# Nanobody substitutions against a bacterial antibiotic biosynthesis monooxygenase

Target, antibiotic biosynthesis monooxygenase: MFVIAGTIAVDPSKRAQAVEPAAEMMRETRKEPGNLDYAFSLDMGEPGTIRVFEQWESQEALDLHFASPHMARFRETLGELGITGMNMQRYEIESVGPLF

Starting nanobody binder, numbered sequentially: QVQLVESGGGLVQAGGSLRLSCAASGRTDSVDMFGWFRQAPGKERDIVAAINAESDGTYYADSVKGRFTISRDNAKNTVYLQMNSLKPEDTAVYYCNAYVMNFTPDAKLDSWGQGTQVTVSS

Folding the sequences together gives this model.
Amino acid sequence: MFVIAGTIAVDPSKRAQAVEPAAEMMRETRKEPGNLDYAFSLDMGEPGTIRVFEQWESQEALDLHFASPHMARFRETLGELGITGMNMQRYEIESVGPLF
Amino acid sequence: QVQLVESGGGLVQAGGSLRLSCAASGRTDSVDMFGWFRQAPGKERDIVAAINAESDGTYYADSVKGRFTISRDNAKNTVYLQMNSLKPEDTAVYYCNAYVMNFTPDAKLDSWGQGTQVTVSS
């Protein structure tokens, strides 16, 4: 089990255009076997930043995700928006539980 | 950037085979995933197969499982699509793709080849 988290850099003037495509991507990804969490969020302090958080059961599940039709459509949308960068990190998870 | 050049397309009878090649050059060490996509006239571009550049894990669309094989030769920076038992519905332009997850403004998320036509006659 692991977490993926990072950022997508977008022109702030195009941020609104990302909302519905990102929502569709989230809906489709959450149906995938082995997806435990998948979220895009607008950064409240950095208008050109979309925050990404993902949790996956296995590398196999993630590899299938990258091959999915909805991933292909979303990648096309990101290209059309002219995103200027993407920085994604993998976190190996030892345990998950309530904060207290 | 990553540059991609496809070859190996052509006309083939149903039941036949073709092998597509994709020569990659440039910043190929940054590629996270290579893929083959196809686009028939009047349709959206659809994924056919993909290969993870780190693990060599492979993925196939349901319509091609058991008939198509993606592979790569890292030393030659070349990705292959072996297409067997071809059907008329496999007729399309086939595109090689390179996907880069982590990039800065001087690069792109996706790089595409020019495409190679595959035509399967009955």

Every structure and binding outcome described here is a computational prediction, not a measurement.

## Design 1

Problem: What is the effect of the binder substitution F103W on binding?

Solution: Negative, as predicted. F103, in CDR3, rests against target I83, G85 and M86 and forms a backbone hydrogen bond with M86. With tryptophan, no reliable complex emerges, perhaps because the larger ring fits poorly in these surroundings. The parent sequence stays.

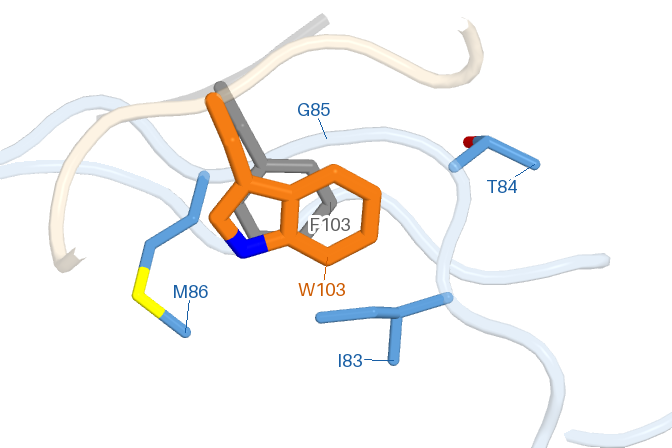
F103W beside target I83, T84, G85 and M86, with the old side chain gray, the new one orange and target residues blue. Here and below, any dashes link polar atoms that lie close in one sampled model; the discussion ignores those that don't recur across predictions.

## Design 2

Problem: Would Y99I/F103W/L109F, all in CDR3, make the binder worse or better?

Solution: Better, by prediction, and this becomes the parent sequence. I99 keeps target R75 but releases F66. W103 adds target T84 while losing the backbone hydrogen bond, and F109 adds target I83 to R75, L78 and M86. Binder F37, Y59 and N97 lose their links to target A72, A67 and R75, respectively.

Broader coverage of the hydrophobic patch may outweigh those losses. F103W alone is unfavorable, so its companions matter, but their shares are unknown.

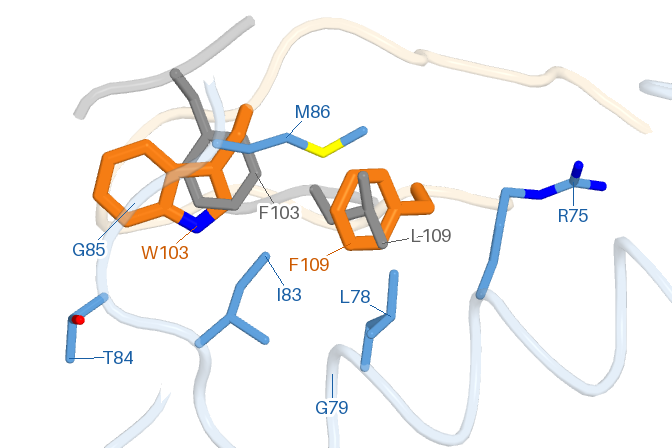
F103W and L109F near target R75, L78 and I83 through M86.

## Design 3

Problem: Say we engineer D110G into CDR3. Gain, loss, or no real change?

Solution: A large predicted loss. Binder D110 lies against target R75 and forms a salt bridge with it. Glycine leaves no plausible binding mode, suggesting that this arginine needs a polar partner. The substitution is dropped.

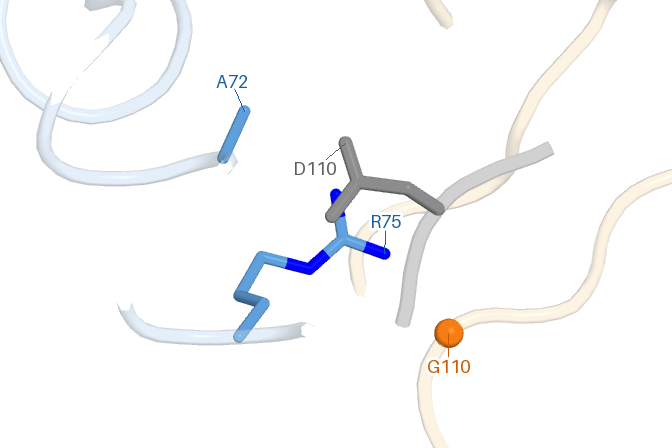
D110G beside target A72 and R75.

## Design 4

Problem: True or false: S55T in CDR2 would cost the binder some binding.

Solution: False; predicted binding is retained. S55 has no consistent target contact, and threonine only grazes target Q59 and D63, apparently too lightly to matter. The parent sequence keeps serine.

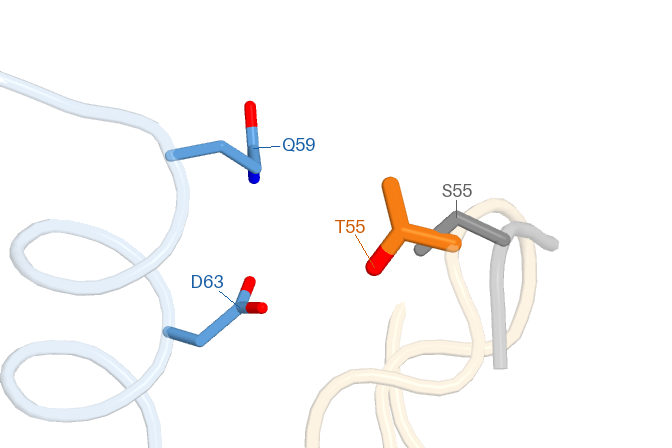
S55T near target Q59 and D63.

## Design 5

Problem: Would M101R/F109D/D110K in CDR3 help or hurt the interaction?

Solution: Hurt, and badly, in the prediction. Binder M101 meets target F66 and M71, F109 covers the patch around target L78, and D110 pairs with target R75. The variant has no dependable placement and is discarded. Charges on greasy surfaces and a lysine facing arginine could each contribute.

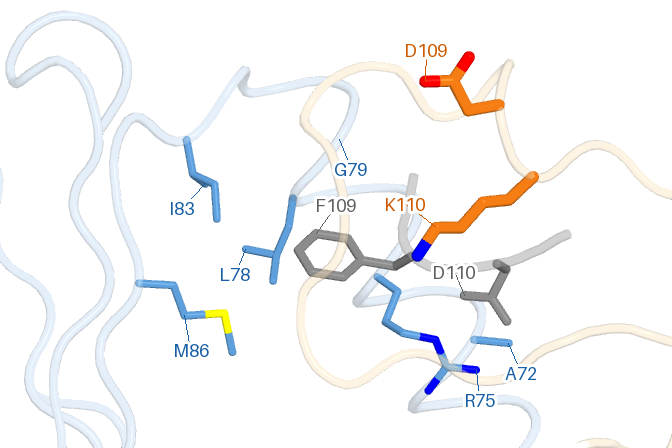
F109D and D110K, laid onto the earlier design's pose, near target R75, L78, I83 and M86.

## Design 6

Problem: How does Y59V/I99Y/F109V affect binding?

Solution: Negatively, the prediction says. In the parent sequence, which stays, Y59 of CDR2 touches target L64, I99 touches target R75, and F109 spans target R75, L78, I83 and M86. The variant's position is uncertain. Short valines may fail to reach surfaces that the rings cover.

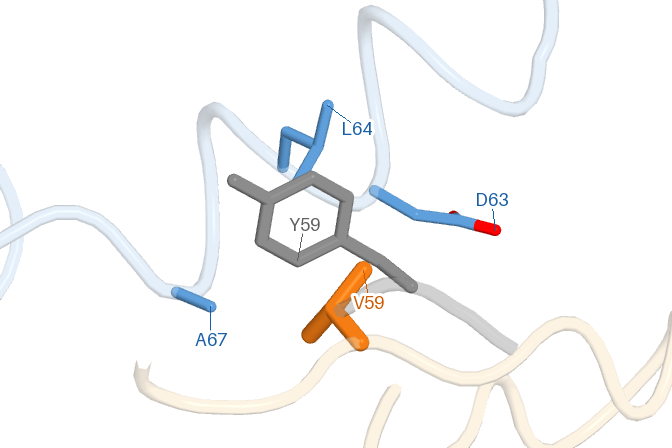
Y59V beside target D63, L64 and A67.

## Design 7

Problem: Hypothetically, would M33W/N52H/M101W, one in each CDR, make binding worse or better?

Solution: Far worse, as modelled. Binder M33 and M101 both meet target F66, while N52 hydrogen-bonds to target D63. No convincing complex forms with the replacements, possibly because rigid rings crowd this area. None is kept.

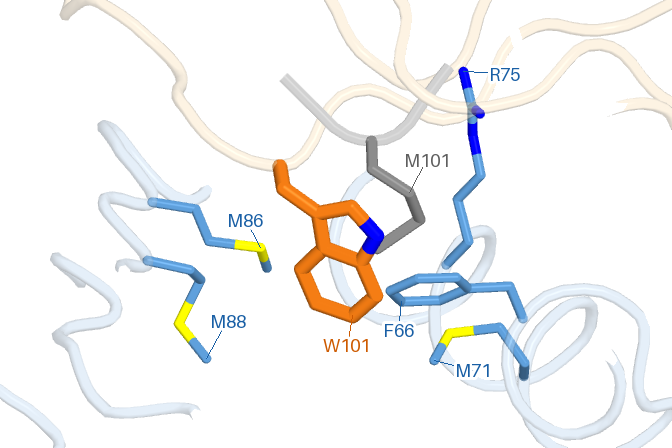
M101W among target F66, M71, R75, M86 and M88.

## Design 8

Problem: Suppose CDR3 carries M101L/N102Q/D110N. Gain, loss, or no real change?

Solution: A predicted gain, giving a new parent sequence. L101 keeps target F66 but leaves M71, and position 102 makes no lasting contact either way. N110 trades the salt bridge for hydrogen bonds to target R75, E76 and the A72 backbone. Binder framework residue W112 also gains a hydrogen bond to E76.

An amide both donates and accepts hydrogen bonds, which may suit these oppositely charged neighbors, although its contribution is not isolated.

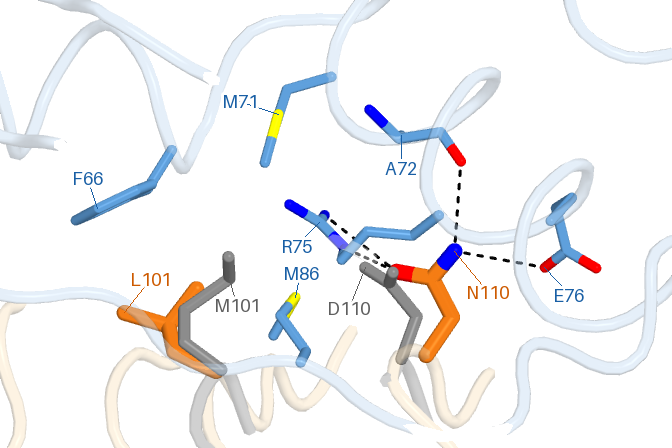
D110N and M101L near target F66, M71, A72, R75, E76 and M86.

## Design 9

Problem: True or false: G57K in CDR2 would weaken binding.

Solution: False; it is predicted to gain binding and joins the parent sequence. Neither glycine nor lysine holds a contact with the target, so the contacts do not explain the improvement.

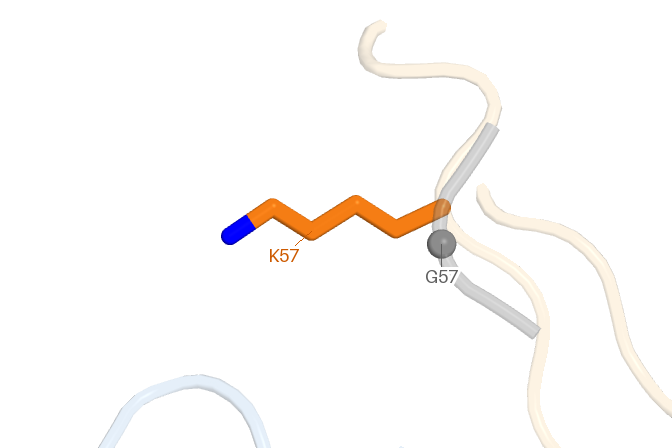
G57K, with no target residue close enough to draw.

## Design 10

Problem: Would D56G/T104D/K108P help or hurt?

Solution: Neither, really, in the prediction. Position 56 in CDR2 and positions 104 and 108 in CDR3 make no regular target contact before or after, which may explain their tolerance. The parent sequence is unchanged.

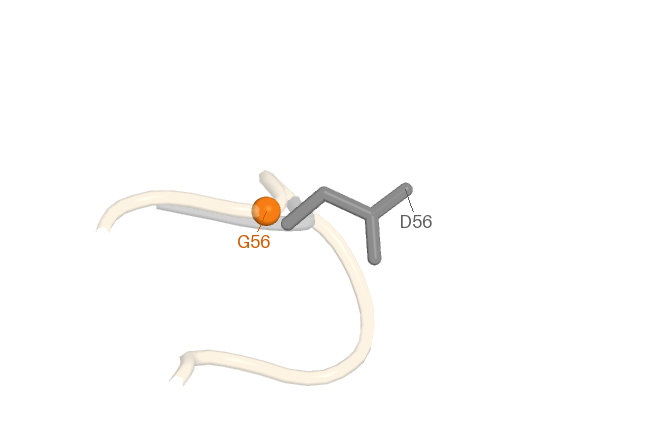
D56G, with no target residue within drawing range.

## Design 11

Problem: What is the effect of Y59R/I99L/L101M on binding?

Solution: Strongly negative, as computed. Binder Y59 now lies along target E60, D63 and L64 and hydrogen-bonds to D63, while I99 meets target R75 and L101 meets target F66. The variant cannot be placed reliably and is set aside. Despite the acidic neighbors, arginine may be a poor stand-in for the ring, though the other substitutions could be responsible.

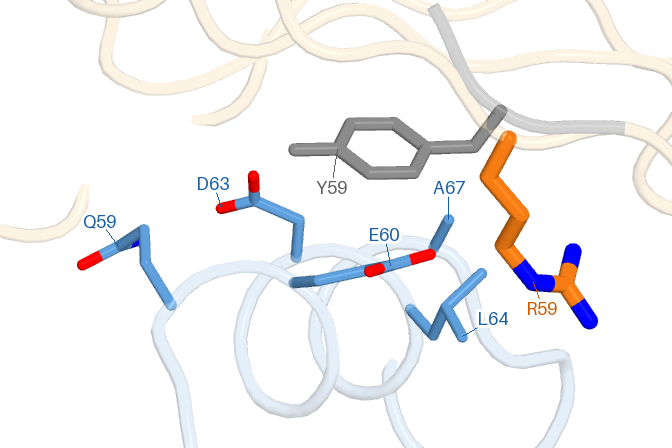
Y59R near target Q59, E60, D63, L64 and A67.

## Design 12

Problem: Would F109Y in CDR3 make the binder worse or better?

Solution: Worse, by prediction. Tyrosine keeps target R75 and L78 but loses I83 and M86. Its hydroxyl probably suits this hydrophobic patch poorly, and phenylalanine stays.

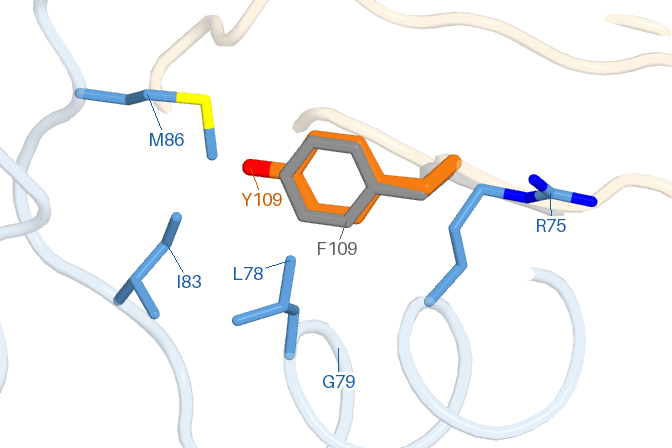
F109Y beside target R75, L78, G79, I83 and M86.

## Design 13

Problem: Say we introduce M33F/I99W/L101F. Gain, loss, or no real change?

Solution: A large computed loss. Binder M33 touches target D63 and F66, I99 touches target R75, and L101 also meets F66. With aromatics at all three, no trustworthy arrangement appears, again suggesting crowding. The parent sequence stands.

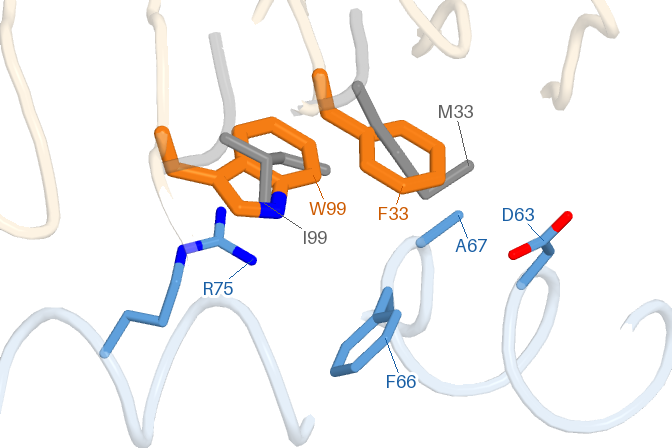
M33F and I99W near target D63, F66, A67 and R75.

## Design 14

Problem: True or false: V100A/L101F/N110L in CDR3 would cost the binder some binding.

Solution: True; much predicted binding is lost, and the design is dropped. Binder V100 only brushes target R75, whereas A100 and F101 hydrogen-bond to it through their backbones, and F101 retains target F66. However, L110 gives up target A72, R75 and E76, while binder M33 and I99 lose F66 and R75, respectively. Leucine's inability to replace the amide's hydrogen bonds is a likely contributor.

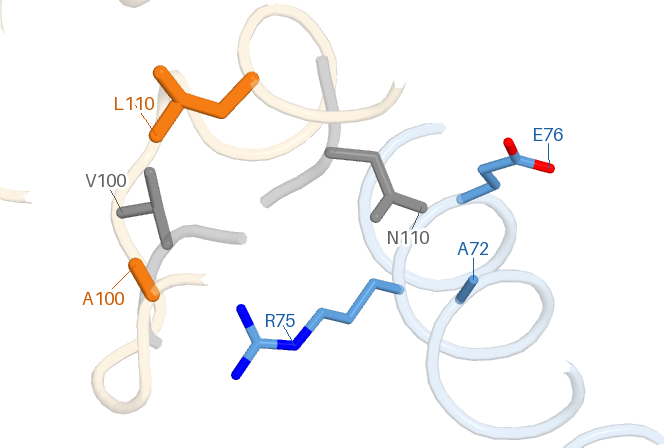
N110L and V100A near target A72, R75 and E76.

## Design 15

Problem: Would Y59K/I99V/V100I help or hurt the interaction?

Solution: Hurt, by a wide predicted margin. K59 only skims target E60 and D63, losing L64 and the hydrogen bond. V99 still meets target R75, but I100 no longer brushes it, and binder N110 stops resting against target E76. As with arginine, positive charge seems not to replace tyrosine. Nothing carries forward.

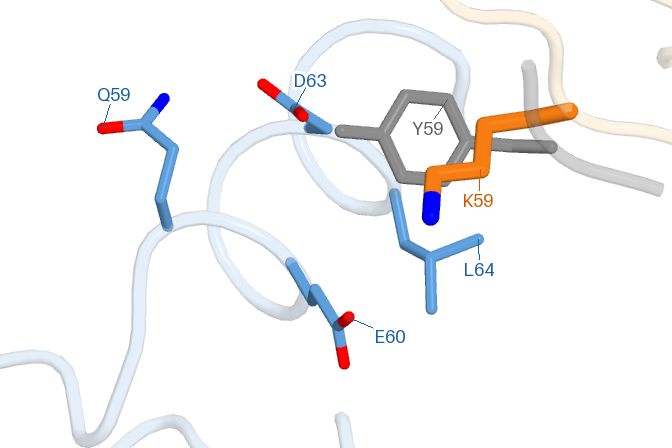
Y59K near target Q59, E60, D63 and L64.

## Design 16

Problem: What does A50G/Y59F/F109Y do to binding?

Solution: The predicted effect is strongly negative. In CDR2, G50 loses alanine's faint contact with target A67. F59 keeps target D63 and L64 and trades E60 for A67, but neither it nor binder N52 now hydrogen-bonds to D63. Y109 gains target G79 and again loses M86. The missing hydrogen bonds may compound the cost of F109Y. The parent sequence remains.

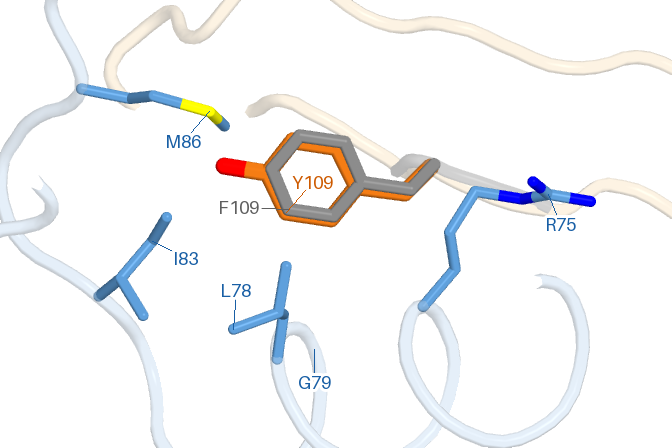
F109Y among target R75, L78, G79, I83 and M86.

## Design 17

Problem: Hypothetically, would E54K in CDR2 make binding worse or better?

Solution: Neither better nor worse, as modelled. Neither side chain engages the target consistently, which probably explains why reversing the charge matters little. It is not adopted.

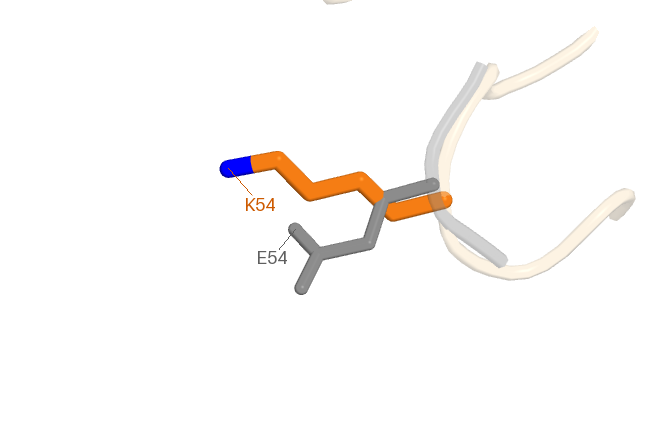
E54K, with no target residue near enough to show.

## What the target wants from a binder

The best design combines G57K/Y99I/M101L/N102Q/F103W/L109F/D110N. It is predicted to bind far better than the start, with moderate confidence in its interface.

Its sequence: QVQLVESGGGLVQAGGSLRLSCAASGRTDSVDMFGWFRQAPGKERDIVAAINAESDKTYYADSVKGRFTISRDNAKNTVYLQMNSLKPEDTAVYYCNAIVLQWTPDAKFNSWGQGTQVTVSS

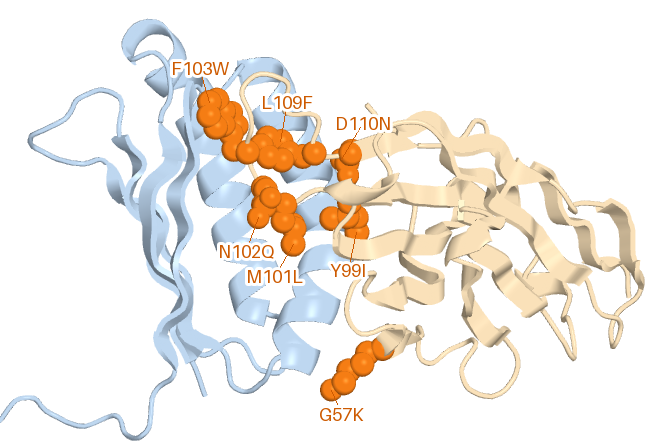
The final complex, with the target pale blue, the binder pale orange and side chains that differ from the start as orange spheres.

The predictions favor hydrophobic CDR3 rings: binder F109 against target R75, L78, I83 and M86, and W103 along target I83 through M86, the latter favorable only alongside I99 and F109. They also favor moderate aliphatic side chains, with binder M33 and L101 at target F66 and I99 against R75.

Polar contacts appear to need particular partners: binder N110 for target A72, R75 and E76, and binder N52 and Y59 for target D63. Framework F37, I47 and W112 add support along target A67 to E76. Binder K57 is favored without an evident contact, while positions 54, 55, 56, 104 and 108 tolerate the substitutions tried.

The predictions argue against tyrosine at binder position 109 and glycine at 110. Less certainly, since the evidence comes from combined substitutions, they disfavor replacing Y59, placing bulky rings at 33, 99 and 101, putting a small or charged residue at 109, and using leucine or lysine at 110.